User: The target is a MoaD/ThiS family protein from an unclassified Phenylobacterium, possibly just one domain of it, and the binder is an antibody Fv.

Target: MTSDSVDLAEPPRARAGAIARVLFFGRLADLFGRSMSVIIPAEGCAVSDLRIRIAATVEGGAEALGQPGVRVAVDQLMACGDPWVSPGQDVAFLPAFSGG

Starting Fv: VH: QVQLQQPGAELVKPGASVKLSCKASGYTKGMTYDHWVKQRPGHGLEWIGEIFATFGIINYNEKIQKKATLTADKSSSTAFMQLSSLTSEDSAVYYCAREEVRRQNTVWGAGTTVTVSS VL: DILLTQSPAILSVSPGERVSFSCRASQSVRNNLHWYQQRTNGSPRLLIKYATTSASGIPSRFSGSGSGTDFTLSINSVESEDIANYYCQQIYITPLTFGSGTKLEIK

What is the site like?

Expert: Structures and binding effects here all come from computer prediction, not measurement. Numbering runs sequentially along each chain; binder residues are marked heavy or light, and the rest are the target's.

The site centres on nonpolar strand residues, including L23, F25 and A92, covered by heavy M31, Y33, F52 and F55. Around them, R34 forms salt bridges with heavy E50 and E99, D75 and D90 pair with heavy R102, and R21 hydrogen-bonds to light Y50. Each mutant is built on and compared with the reference, the best design so far.

User: What does heavy F52W + heavy V101S do?

Expert: The predicted effect is negative. In CDR-H2, the larger tryptophan keeps F25 but trades L23 for A92. In CDR-H3, serine hydrogen-bonds to D90 but leaves R21, and neighbouring heavy R102 loses its D90 salt bridge. The new bond may not repay these losses.

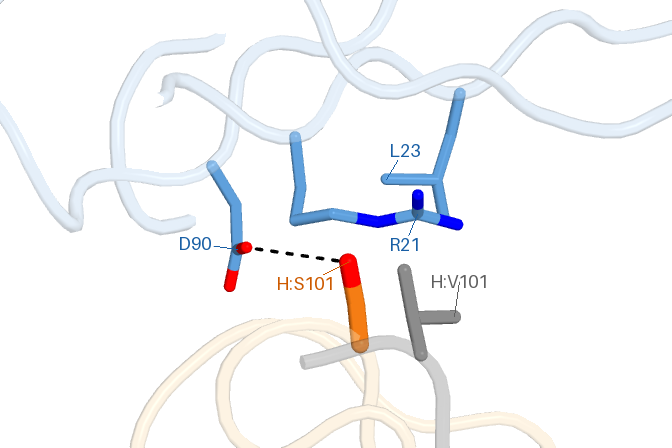
Heavy V101S near R21, L23 and D90, with the old side chain gray, the new one orange and target residues blue. Only one of the repeated predictions is pictured each time, with dashes for its possible hydrogen bonds; the description keeps to bonds found in a majority of the models.

User: And heavy G30D + heavy R102F + light Y50S?

Expert: This is expected to be a weaker binder. The CDR-H1 aspartate sits near D90, like charge against like, and the glycine's backbone bond to Q76 goes. Phenylalanine lies against R21, V22, L23 and D90 but cannot replace arginine's salt bridges. The short CDR-L2 serine loses R21, and the pose shifts. Poorer charge matching is a plausible cause.

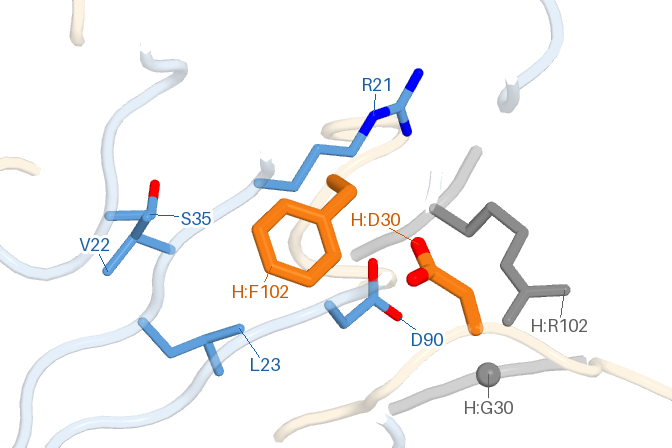
Heavy R102F and heavy G30D near R21, L23 and D90, with the old binder laid onto the new pose.

User: How about heavy K29N + heavy G30I + heavy R103N?

Expert: The predicted effect is neutral. Heavy 29 and 103 make no lasting target contact before or after. Isoleucine rests against Q76 in place of glycine's backbone hydrogen bond, perhaps an even trade. The starting design remains the reference.

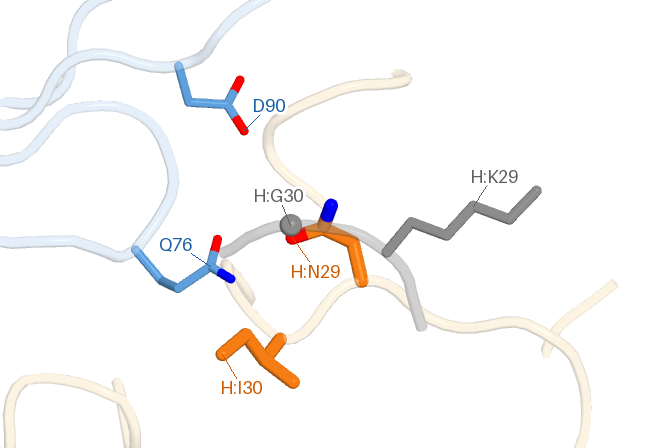
Heavy G30I and heavy K29N near Q76 and D90, with the old binder laid onto the new pose.

User: What happens with heavy Q104P + light N32H?

Expert: The predicted effect is positive. The CDR-L1 asparagine only grazes S35, whereas the longer histidine hydrogen-bonds to its backbone. Proline gives up faint contacts with R21 and S37 but may stiffen CDR-H3, where heavy R102 now also rests against D90. Either edit could be responsible, and both join the reference.

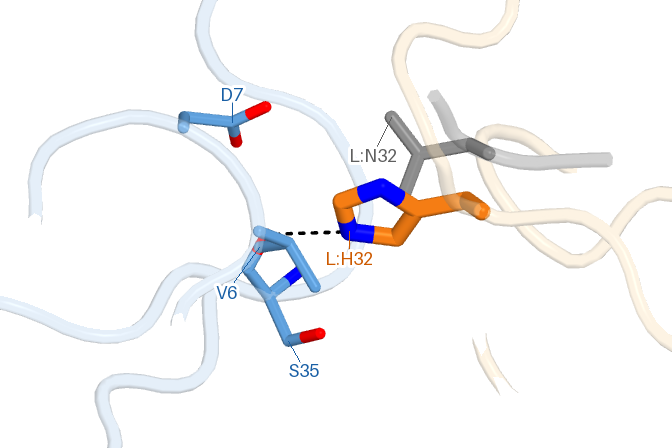
Light N32H beside V6, D7 and S35.

User: What about heavy M31K + heavy Y33M?

Expert: A much weaker binder is expected. In the reference, these CDR-H1 residues span the site: methionine lies among L23, Q76, D90 and A92, and tyrosine against F25 and R34. The mutant has no reliable placement, so its contacts are unknown. Burying a charge and removing a ring could each be costly.

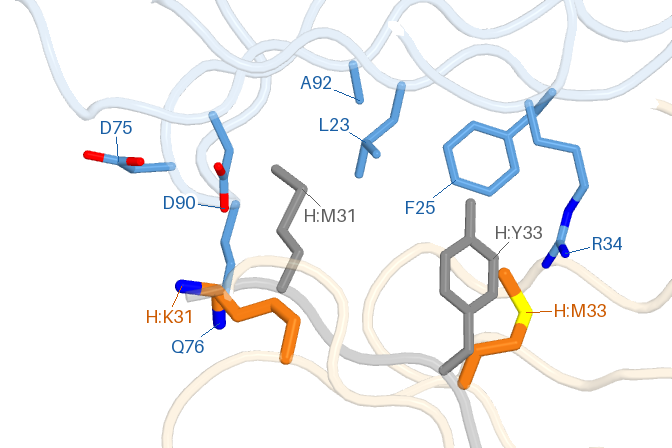
Heavy M31K and heavy Y33M with L23, F25, R34, Q76, D90 and A92.

User: And heavy Y33P + heavy R102Q + heavy R103H?

Expert: The predicted effect is strongly negative. Proline loses the tyrosine's contacts with F25 and R34, while uncharged glutamine loses D75, D90 and the G88 backbone. Heavy 103 still has no stable partner. The pose moves and several contacts with Q76 vanish, suggesting that the ring, the charge or both help seat the binder.

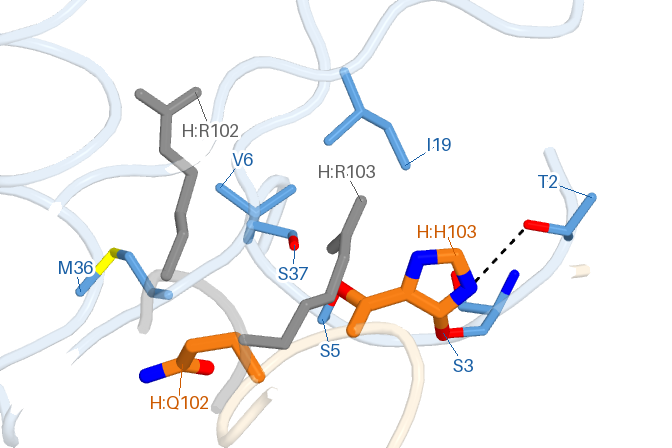
Heavy R102Q and heavy R103H near S5, V6, I19, M36 and S37, with the old binder laid onto the new pose.

User: How does heavy E50R + heavy F55W + light T94P fare?

Expert: It is expected to be a far weaker binder, and it adopts a different pose. Arginine pairs with D49 where glutamate paired with R34. Tryptophan meets I52, L65 and their neighbours instead of phenylalanine's A73, Q76, M78 and L94. Proline in CDR-L3 loses a glancing contact with R34. Repulsion between the new arginine and R34 may drive the move.

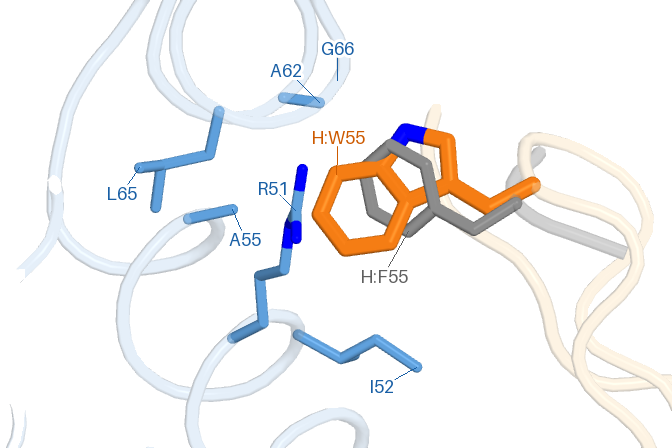
Heavy F55W among R51, I52, A55, A62, L65 and G66, with the old binder laid onto the new pose.

User: What does heavy Y33W + heavy I57W + light T94W do?

Expert: Predicted binding is essentially unchanged. Heavy W33 keeps R34 and swaps F25 for L23. Heavy W57, in CDR-H2, extends from F25 to G26, L94 and P95, and light W94 leans on A29 and R34. However, heavy M31 loses L23 and D75, and heavy G30 loses Q76, so gains and losses may cancel. The reference stays.

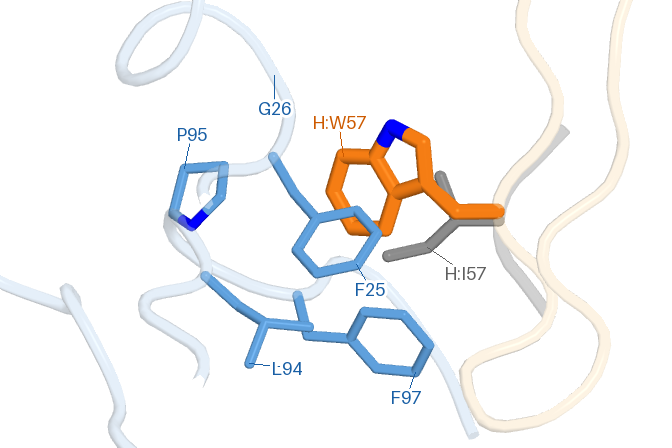
Heavy I57W with F25, G26, L94, P95 and F97.

User: And heavy Y33F + heavy T54S?

Expert: The predicted effect is negligible. Phenylalanine keeps F25 and R34 and adds L23, so the tyrosine hydroxyl seems dispensable here. In CDR-H2, serine retains threonine's hydrogen bond to Q76, though it no longer nestles against it. Neither edit is kept.

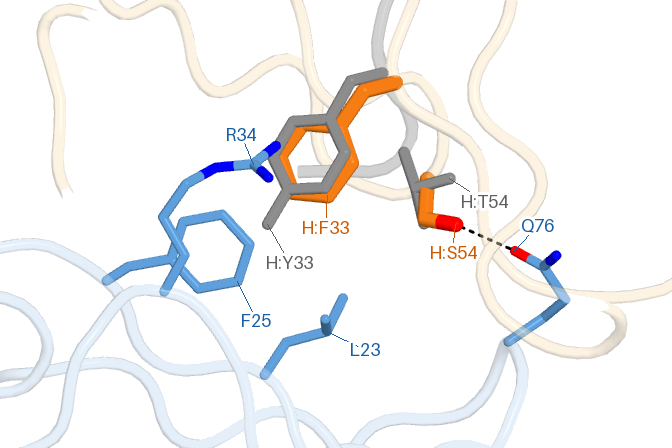
Heavy Y33F and heavy T54S with L23, F25, R34 and Q76.

User: What about heavy F55L + heavy V101D + light Y50I?

Expert: This mutant is expected to be a much weaker binder. Leucine reaches only F25, abandoning the patch around M78 and L94. Aspartate gains a salt bridge and a backbone bond to R21, but sits near the like charge of D90. Isoleucine cannot make tyrosine's hydrogen bond to R21, and heavy M31 loses A92 and its backbone bond to D90. Any edit could contribute.

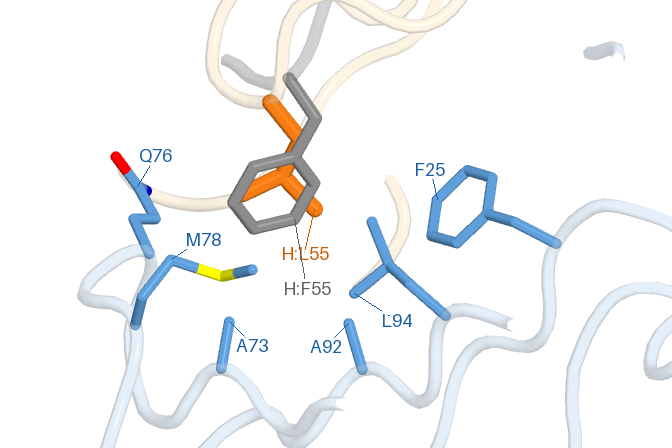
Heavy F55L with F25, A73, Q76, M78, A92 and L94.

User: How about heavy Y33F + heavy I57K + heavy R103K?

Expert: Here the predicted effect is strongly negative. Phenylalanine touches L23 and F25 but loses R34, lysine at heavy 57 lies against F25 and L94, and heavy 103 stays clear of the target. These modest changes hardly explain the drop. Since heavy Y33F was tolerated earlier, a charge on that nonpolar surface is the likelier suspect.

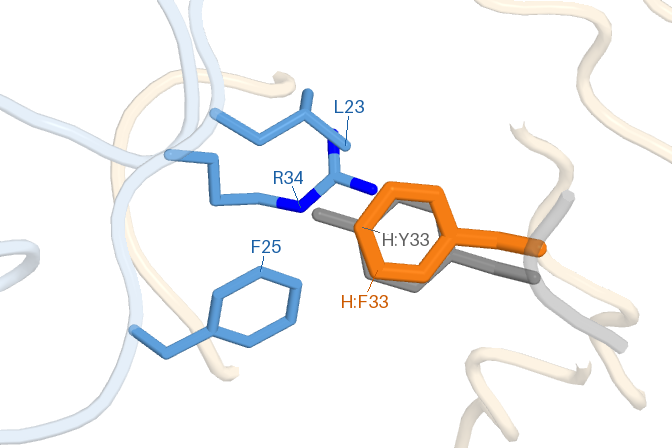
Heavy Y33F beside L23, F25 and R34.

User: And heavy F52L + light Y92D + light L96F?

Expert: A far weaker binder is expected, with no dependable pose. In the reference, heavy F52 covers L23 and F25. In CDR-L3, light Y92 lies against G33 and bonds backbone to backbone with R34, which light L96 also flanks. Losing the rings or crowding R34 might undo the fit.

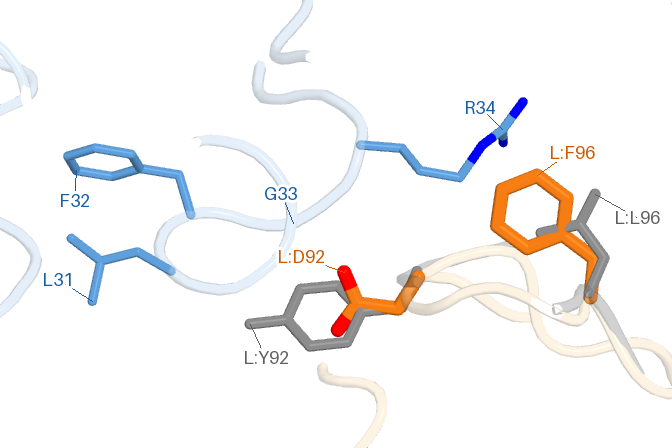
Light Y92D and light L96F near L31, F32, G33 and R34, with the mutant laid onto the earlier design's pose.

User: What happens with heavy T32K + heavy V101I + light I93K?

Expert: It is expected to be a stronger binder. Isoleucine keeps valine's contacts with R21 and L23 and adds a backbone bond to R21. Light K93 turns marginal contacts into a hydrogen bond to the D30 backbone and a snug fit against G33. Heavy 32, previously out of contact, just brushes Q76. The light chain also gains contacts with D7 and E10, though heavy M31 loses D75. No single edit can be credited, and all three enter the reference.

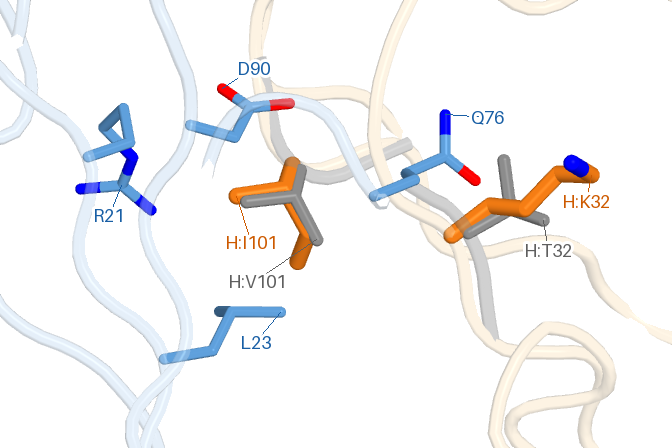
Heavy V101I and heavy T32K with R21, L23, Q76 and D90.

User: What does heavy F52Y + heavy R102K do?

Expert: The predicted effect is about neutral. Tyrosine keeps L23 and F25 and adds a hydrogen bond to Q76. Lysine retains D90 and the G88 backbone but loses D75, while heavy M31 loses A92 and its backbone bond to D90. Preserving the ring and the charge may limit the change. The reference stands.

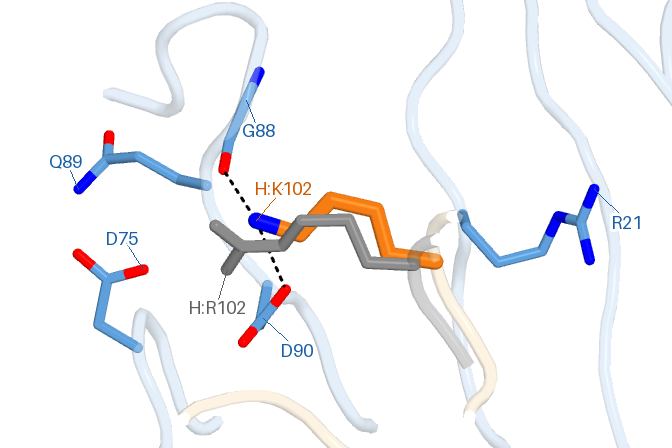
Heavy R102K with R21, D75, G88, Q89 and D90.

User: And heavy M31E + heavy Y33V + light H32L?

Expert: The predicted effect is negative. Glutamate keeps L23 and the backbone bond to D90 and hydrogen-bonds to Q76, but loses V91 and A92. Valine loses F25 and scarcely reaches R34. Leucine gives up histidine's D7 contact and S35 hydrogen bonds, and heavy R102 loses its D90 salt bridge. Thinner nonpolar coverage and lost polar bonds probably both matter.

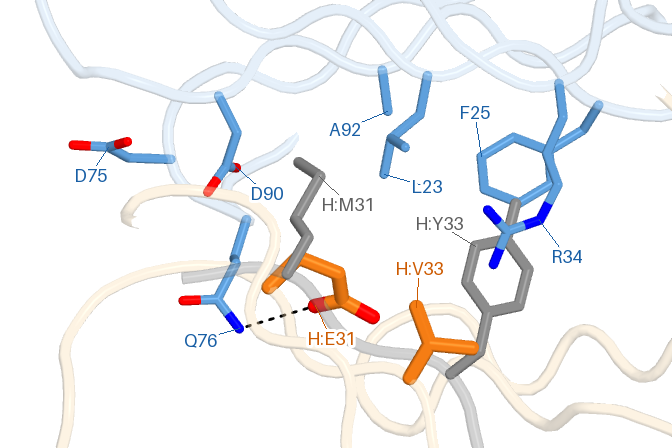
Heavy M31E and heavy Y33V with L23, F25, R34, Q76, D90 and A92.

User: Which design is best overall, and what does this target want?

Expert: The best carries heavy T32K + heavy V101I + heavy Q104P + light N32H + light I93K. It is expected to be a stronger binder than the start, and its interface is confidently predicted.

Final Fv: VH: QVQLQQPGAELVKPGASVKLSCKASGYTKGMKYDHWVKQRPGHGLEWIGEIFATFGIINYNEKIQKKATLTADKSSSTAFMQLSSLTSEDSAVYYCAREEIRRPNTVWGAGTTVTVSS VL: DILLTQSPAILSVSPGERVSFSCRASQSVRNHLHWYQQRTNGSPRLLIKYATTSASGIPSRFSGSGSGTDFTLSINSVESEDIANYYCQQIYKTPLTFGSGTKLEIK

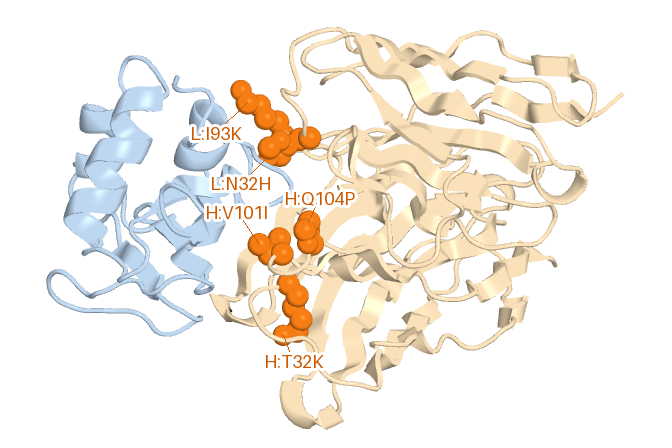
The whole final complex, with the target pale blue, the binder pale orange and side chains that differ from the start as orange spheres.

Because edits came in groups, the needs of each position are inferences. Over the nonpolar centre, the predictions favor methionine at heavy 31, aromatic rings at heavy 33, 52 and 55, and hydrophobic side chains at heavy 57 and 101. Around it, they favor glutamates at heavy 50 and 99 for R34, a positive charge at heavy 102 for D75 and D90, light Y50 for R21, and light Y92 and L96 alongside R34. At the rim, they favor hydrogen-bonding side chains such as light H32 and K93, which reach the backbone of S35 and D30.

They disfavor charges at heavy 31 or 57, replacing the central rings with nonaromatic residues, acids near D90 and a positive charge facing R34.